# Substitutions in a nanobody against an Alcaligenaceae acylphosphatase

Target, acylphosphatase from Alcaligenaceae: MADCETVEVCVKGRVQGVGFRASALRHAHLYGVKGWVSNAANGSVELVLQGSTDAIDQMVSWLHIGPEQAQVEQVDIQRSYTDKRYDFFDIR

Starting nanobody, numbered sequentially along the chain: EVQLVESGGGVVQPGGSLRLSCAASGFYIDYYMMYWYRQAAGIERELIAAISSYGNAAYVDSVKGRFTISRDNSENTMYLQMNSLRAEDTGLYYCARNDYPTVGGRISYNGSKSWGQGTLVTVSS

Predicted structure:
Amino acid sequence: MADCETVEVCVKGRVQGVGFRASALRHAHLYGVKGWVSNAANGSVELVLQGSTDAIDQMVSWLHIGPEQAQVEQVDIQRSYTDKRYDFFDIR
Amino acid sequence: EVQLVESGGGVVQPGGSLRLSCAASGFYIDYYMMYWYRQAAGIERELIAAISSYGNAAYVDSVKGRFTISRDNSENTMYLQMNSLRAEDTGLYYCARNDYPTVGGRISYNGSKSWGQGTLVTVSS
């Protein structure tokens, strides 16, 4: 319970159709991050990340890179004050 | 004013090593997301490594295991240790700073970055 934060993330650039969501799932499991990832209609990738501050930081650091075929131009992050808890990391 | 000055580039044989430095002024390097990019002739700049304000590093697959990004906060300097260099590593290496802090739930509006002038690395036999 302690050390549990939630952030909402929007990743912009050439980020859809490049294996982004599958890579995000793999890295979320690696870092112990819960939540979800989804392709947005405007071409961005949206995420919710929940976990420790360090786990989220590891995930966000990776999000600036992305998978090999991606060109990440921007990562927007906003703290979420939700009561919702995630048990897994899902692709939506 | 924000300034980034790269140094440490040079000519090296394949399999060799170089350590690049990025001396920063006008801001504290550990408050920002910092990056190394490289640019081969005729190609767009590519991101190769990043380090967060917390010190967590990320790398593209082509350099993972060979390059290490680090920093010394007391000298306000970021480094790139490059080992097992290959011909395809030849290029102009830039350090960059995200213009907004991104740690602790802060918002990065547009991906604006401040750039150094670059340091040239040539890997040739």

All structures and binding changes were predicted by computer, and none was measured at the bench.

## 1. Alanine 58 to aspartate

Changing alanine 58 to aspartate in the nanobody's CDR2 was predicted to impair binding. Alanine had rested against Ser61 on a target helix, and the candidate could not be placed reliably. A carboxylate was probably hard to accommodate so close to that helix.

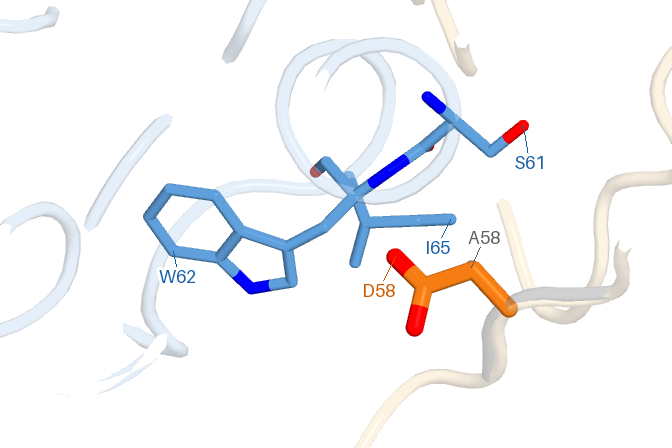
Alanine 58 to aspartate, overlaid on the earlier pose, with the old side chain gray, the new one orange and target Ser61, Trp62 and Ile65 blue. The close-ups each come from a single predicted structure, whose polar contacts are dashed; some don't hold up in repeat predictions, and the text doesn't count them.

## 2. Tyrosine 54 to arginine

With tyrosine 54 changed to arginine in CDR2, the nanobody was predicted to bind more tightly. Arginine kept tyrosine's packing against target Thr53 and Asp57 and added a salt bridge to target Asp54, so a long, positive side chain seemed to suit this acidic patch. This candidate became the current lead.

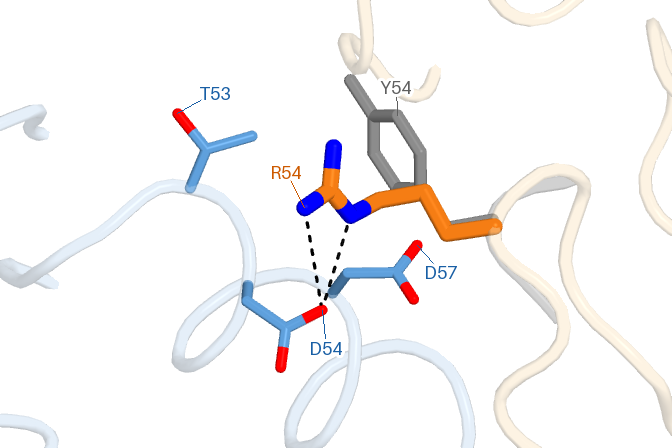
Tyrosine 54 to arginine beside target Thr53, Asp54 and Asp57.

## 3. Alanine 58 to glycine, asparagine 110 to serine

Alanine 58 to glycine, together with asparagine 110 to serine in CDR3, was expected to hurt badly. Ala58 had packed against target Ser61 and Ile65, while Asn110 only grazed the target's Gln74 to Asp76. No dependable pose emerged. Losing the alanine methyl may have mattered, but neither substitution was tested alone.

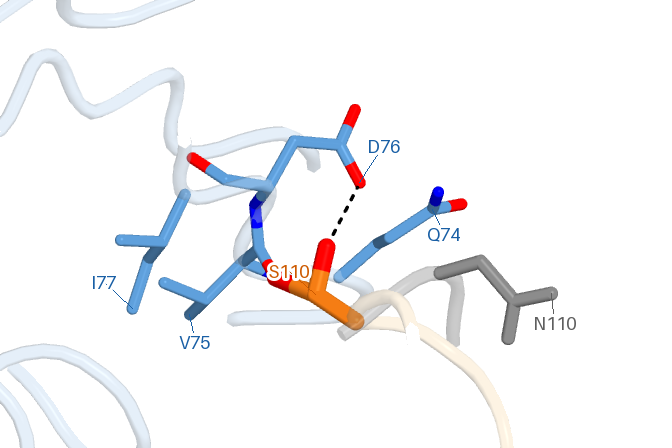
Asparagine 110 to serine near target Gln74, Val75 and Asp76.

## 4. Asparagine 56 to lysine, tyrosine 109 to isoleucine

Combining asparagine 56 to lysine with tyrosine 109 to isoleucine reduced predicted binding. In CDR2, Asn56 had hydrogen-bonded to target Asp54 and Asp57 and lain against Gln58; in CDR3, Tyr109 had only brushed the target. Lysine may have been unable to reproduce the amide's bonds despite its favorable charge, though the pose was uncertain and either change could have contributed.

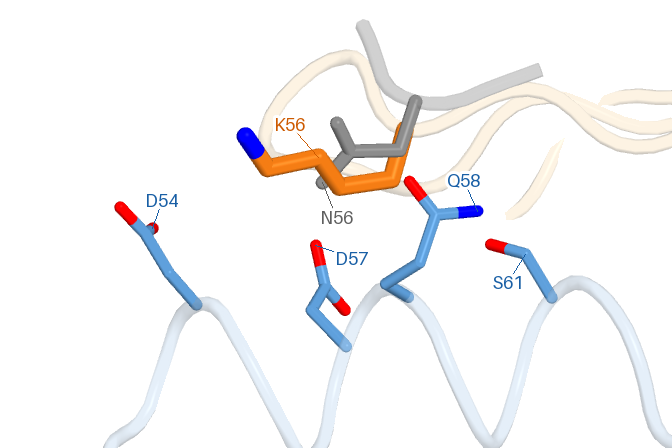
Asparagine 56 to lysine among target Asp54, Asp57 and Gln58.

## 5. Arginine 54 to asparagine

Arginine 54 to asparagine was inferior by the score. The candidate had no reliable placement, but a short, neutral amide could not have kept the salt bridge to target Asp54, a likely reason for the decline.

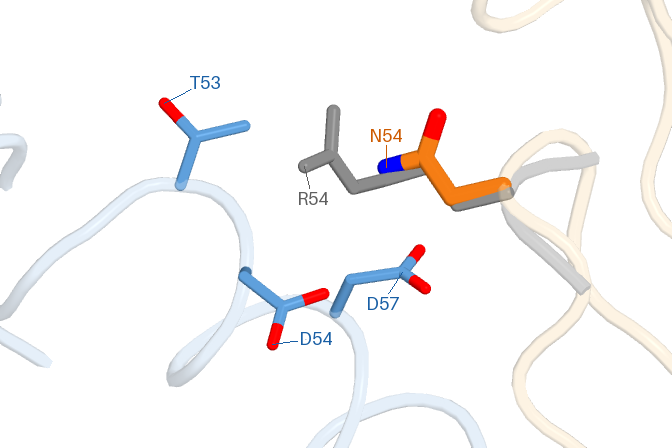
Arginine 54 to asparagine facing target Thr53, Asp54 and Asp57.

## 6. Asparagine 56 to threonine, tyrosine 59 to phenylalanine

A CDR2 pair, asparagine 56 to threonine and tyrosine 59 to phenylalanine, was predicted to impair binding. Tyr59 had scarcely reached target Ile65, so disruption of Asn56's bonds to the target aspartates seemed the likelier cause. With both changed and no trustworthy pose, that remained an inference.

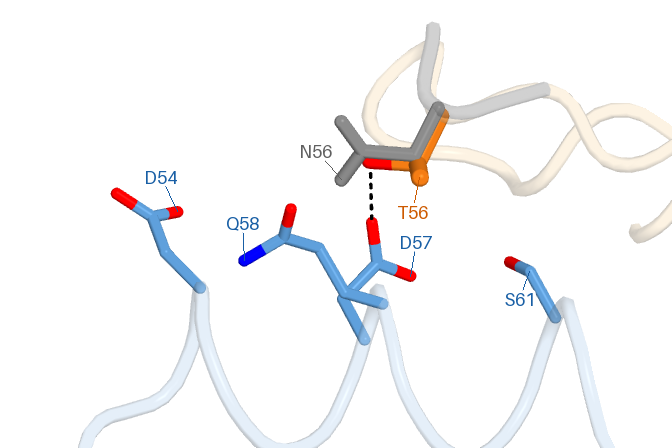
Asparagine 56 to threonine beside target Asp54, Asp57 and Gln58.

## 7. Isoleucine 107 to arginine

Isoleucine 107 to arginine in CDR3 was predicted to improve binding and joined Arg54 in the current lead. Isoleucine had packed against Ile77 on a target strand, whereas arginine made only glancing contact with neighboring Gln78. These contacts did not explain the gain.

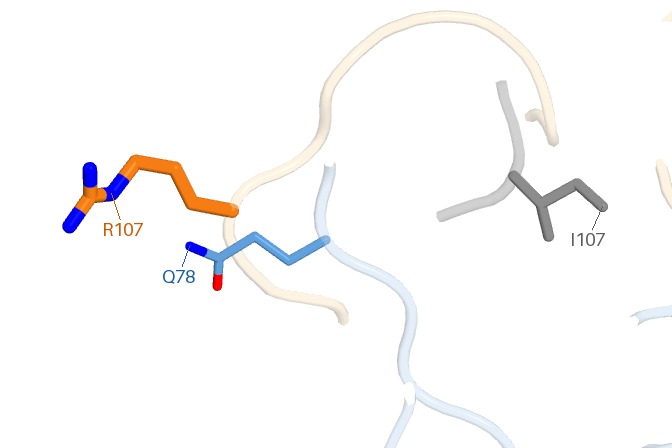
Isoleucine 107 to arginine near target Gln78, with the old binder overlaid on the new pose.

## 8. Serine 52 to lysine

Predicted binding was sharply reduced by serine 52 to lysine in CDR2. The serine had hydrogen-bonded to target Asp57, and the candidate found no convincing pose. Lysine offered a complementary charge but was probably too long for the space.

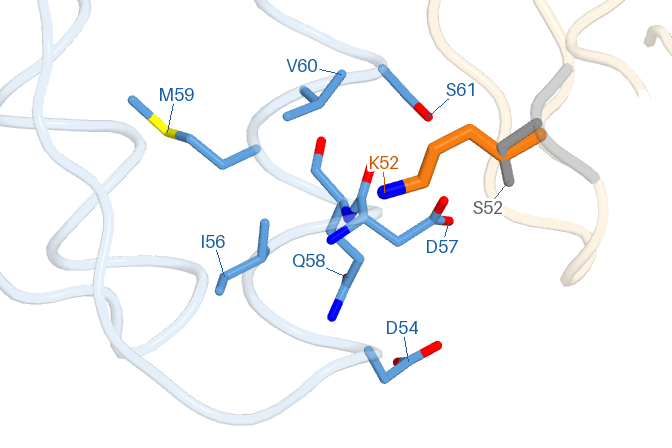
Serine 52 to lysine, overlaid on the earlier pose, near target Asp57, Val60 and Ser61.

## 9. Arginine 106 to leucine

Arginine 106 to leucine in CDR3 left predicted binding essentially unchanged. A marginal contact with target Ile77 gave way to packing against Gln78, suggesting that the positive charge contributed little here. The current lead kept Arg106.

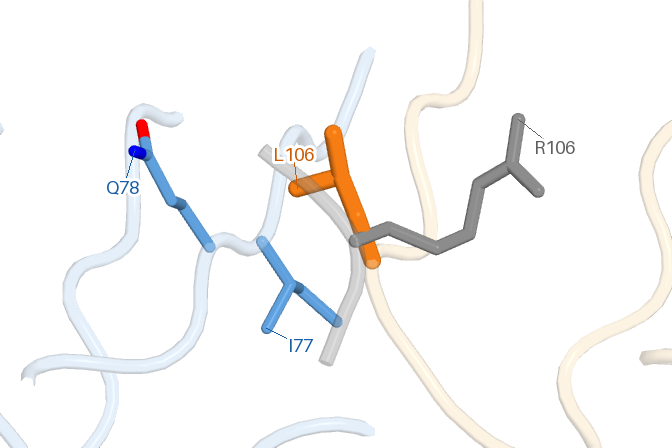
Arginine 106 to leucine alongside target Ile77 and Gln78.

## 10. Arginine 54 to histidine, arginine 106 to aspartate

The candidate carrying arginine 54 to histidine and arginine 106 to aspartate was predicted to bind more weakly. His54 still met target Asp57 but lost the Thr53 contact and the salt bridge to target Asp54. Asp106 gained a hydrogen bond to the backbone of target Arg79, apparently too little to compensate.

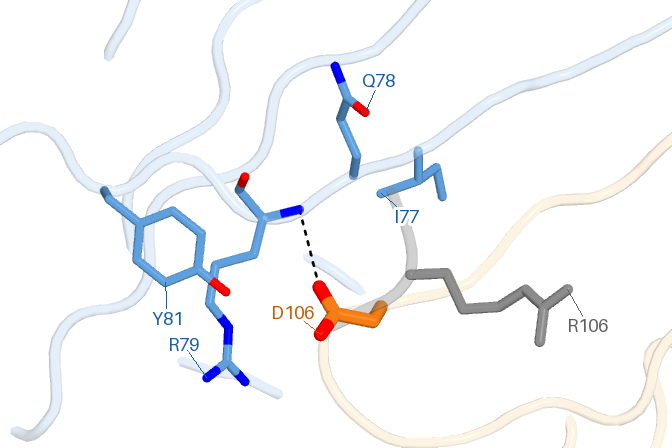
Arginine 106 to aspartate near target Ile77, Gln78 and Arg79.

## 11. Arginine 54 to isoleucine

Changing arginine 54 to isoleucine was expected to hurt. Isoleucine retained only the packing against target Asp57, and the backbone hydrogen bond linking binder Asn56 to target Ser61 also disappeared. Hydrophobic bulk seemed a poor replacement for arginine's reach and charge.

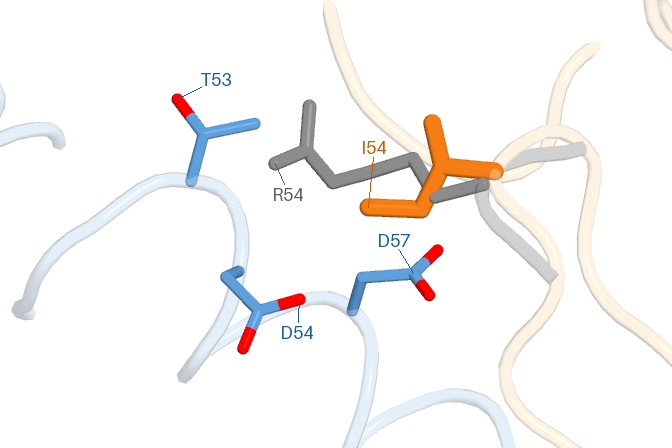
Arginine 54 to isoleucine opposite target Thr53, Asp54 and Asp57.

## 12. Methionine 33 to leucine

In CDR1, methionine 33 to leucine was predicted to impair binding. Methionine had spanned target Ser61 and His64, but branched leucine reached only His64. Binder Tyr35 lost its hydrogen bond and packing with that histidine, and Asn56 its backbone bond to target Ser61. New hydrogen bonds from CDR3 to target Asp76, Ile77 and Gln78 apparently did not offset the looser fit on the helix.

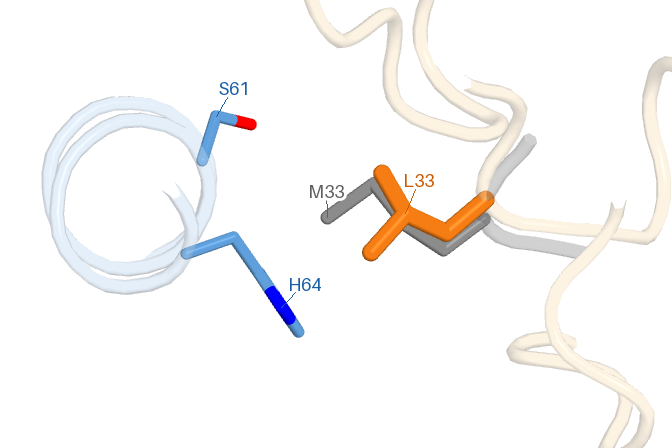
Methionine 33 to leucine beside target Ser61 and His64.

## 13. Glycine 105 to aspartate, asparagine 110 to glycine

Glycine 105 to aspartate with asparagine 110 to glycine was predicted to improve binding greatly, and both CDR3 substitutions entered the current lead. Gly105 had hardly touched target Arg79. Asp105 paired backbone to backbone with it, packed against it and target Tyr81, and hydrogen-bonded to that tyrosine. Binder Arg107 also gained a backbone pairing with target Ile77, and Ser108 a hydrogen bond to target Asp76.

Gly110 only skimmed target Glu73 and Gln74, but its flexibility may have let the loop settle along the strand. Neither substitution could be credited alone.

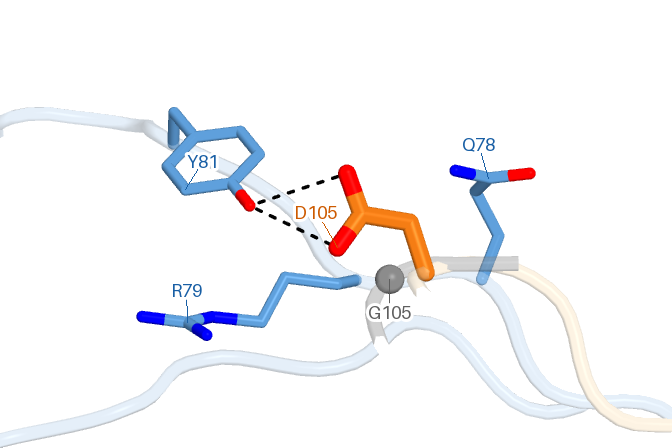
Glycine 105 to aspartate near target Gln78, Arg79 and Tyr81.

## 14. Arginine 107 to leucine

Arginine 107 to leucine was inferior to the current lead by the score. Leucine lay against target Gln78, giving up arginine's packing and backbone pairing with Ile77. Binder Ser108 took over that pairing and lost its bond to target Asp76, which Gly110 now engaged. The loop appeared to have slipped into a less favorable register.

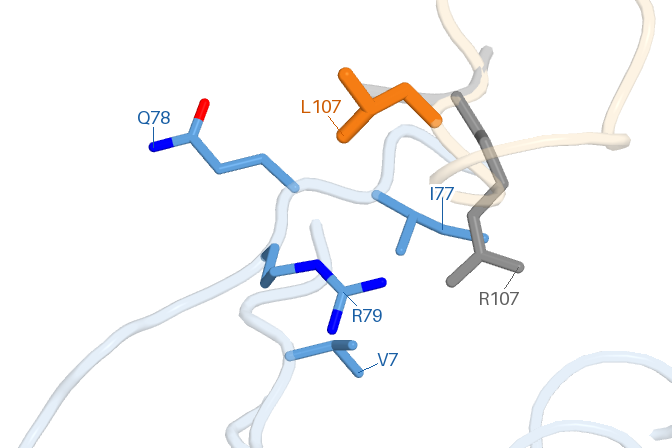
Arginine 107 to leucine among target Val7, Ile77, Gln78 and Arg79.

## 15. Aspartate 105 to asparagine, arginine 107 to glycine

Together, aspartate 105 to asparagine and arginine 107 to glycine reduced predicted binding. Gly107 kept the backbone pairing with target Ile77 but not the packing. Asn105 left target Arg79 and Tyr81 for Glu5, Thr53 and Ile56, while binder Tyr35 and Asn56 lost hydrogen bonds to the helix. Either the lost charge at 105 or the missing side chain at 107 could have shifted the loop.

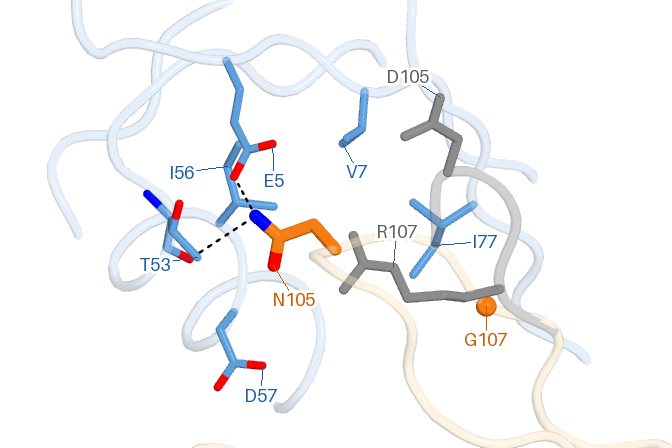
Aspartate 105 to asparagine and arginine 107 to glycine near target Glu5, Thr53, Ile56 and Ile77, with the old binder overlaid on the new pose.

## 16. Glycine 110 to lysine

Glycine 110 to lysine was expected to hurt. Lysine packed against target Gln74, which glycine had only grazed, and binder Gly111 gained a backbone pairing with target Glu73. Added contacts did not account for the decline; the loop may have needed glycine's conformational freedom.

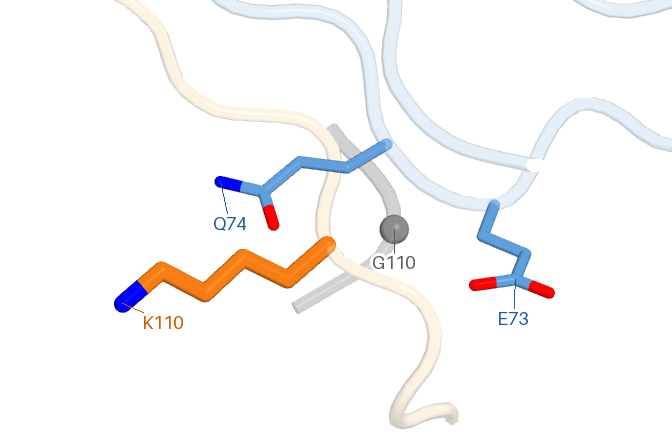
Glycine 110 to lysine beside target Glu73 and Gln74.

## 17. Methionine 33 to asparagine

With methionine 33 changed to asparagine, the nanobody was predicted to bind much more weakly. The short, polar side chain lost target Ser61 and scarcely reached His64. Binder Asn56 again lost its backbone bond, although Tyr109 gained packing against target Val60. Given leucine's milder penalty, both length and nonpolar character seemed to matter.

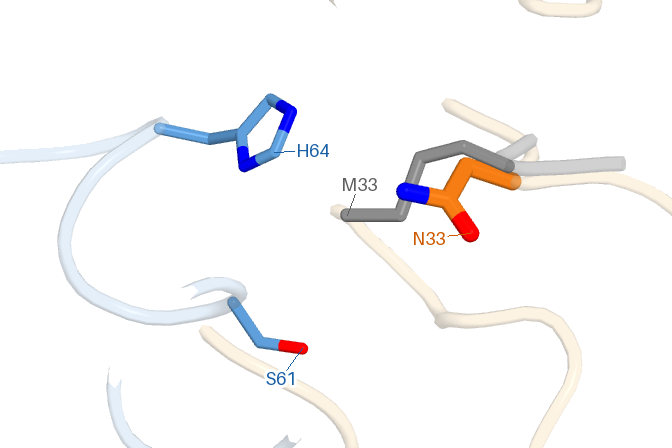
Methionine 33 to asparagine facing target Ser61 and His64.

## 18. Serine 52 to arginine

Serine 52 to arginine was predicted to impair binding severely. It removed the hydroxyl beside target Asp57, and no reliable pose resulted. As with lysine, crowding probably outweighed any attraction to the aspartate.

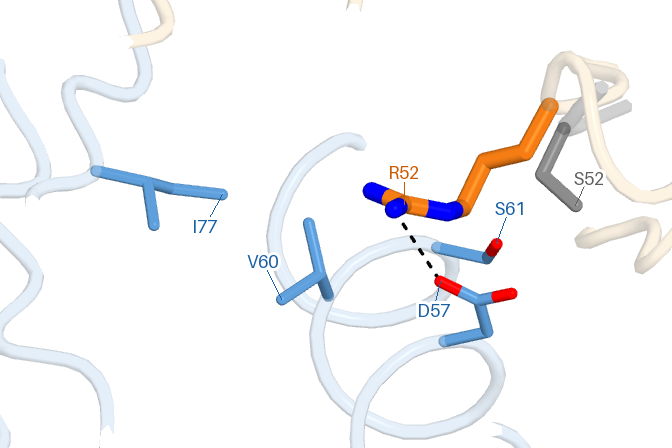
Serine 52 to arginine, overlaid on the earlier pose, near target Asp57, Val60, Ser61 and Ile77.

## What the predictions favored

Candidate 13 was the best overall, predicted to bind far more tightly than the starting nanobody. It carried tyrosine 54 to arginine, glycine 105 to aspartate, isoleucine 107 to arginine and asparagine 110 to glycine.

Final sequence: EVQLVESGGGVVQPGGSLRLSCAASGFYIDYYMMYWYRQAAGIERELIAAISSRGNAAYVDSVKGRFTISRDNSENTMYLQMNSLRAEDTGLYYCARNDYPTVGDRRSYGGSKSWGQGTLVTVSS

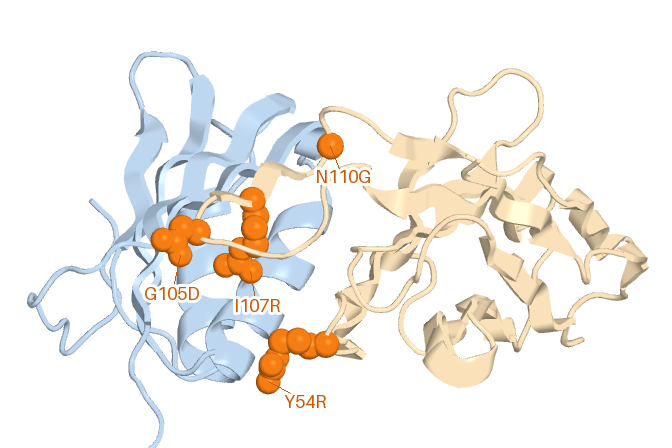
The final complex, with the target pale blue, the binder pale orange and side chains that differ from the start as orange spheres.

Against the target helix, the predictions favored a binder with a long, positive arginine at 54, a small serine at 52 and a hydrogen-bonding asparagine at 56, gathered around target Asp54 and Asp57. Farther along, they favored compact Ala58 and flexible, nonpolar Met33 over target Ser61, with Met33 and Tyr35 meeting target His64.

Along the target strand, they favored CDR3 backbone pairing: Asp105, Arg107 and Tyr109 with target Arg79, Ile77 and Val75, respectively. Aspartate at 105 and glycine at 110 were favored as a pair, and arginine outperformed isoleucine and leucine at 107. Position 106 tolerated leucine in an earlier lead.

The changes to avoid were long, basic side chains at binder position 52, loss of arginine at 54, aspartate at 58, shorter side chains at 33 and lysine at 110. Positive charge near the acidic patch was predicted to help at 54 but not at 52, so fit appeared to matter as much as charge.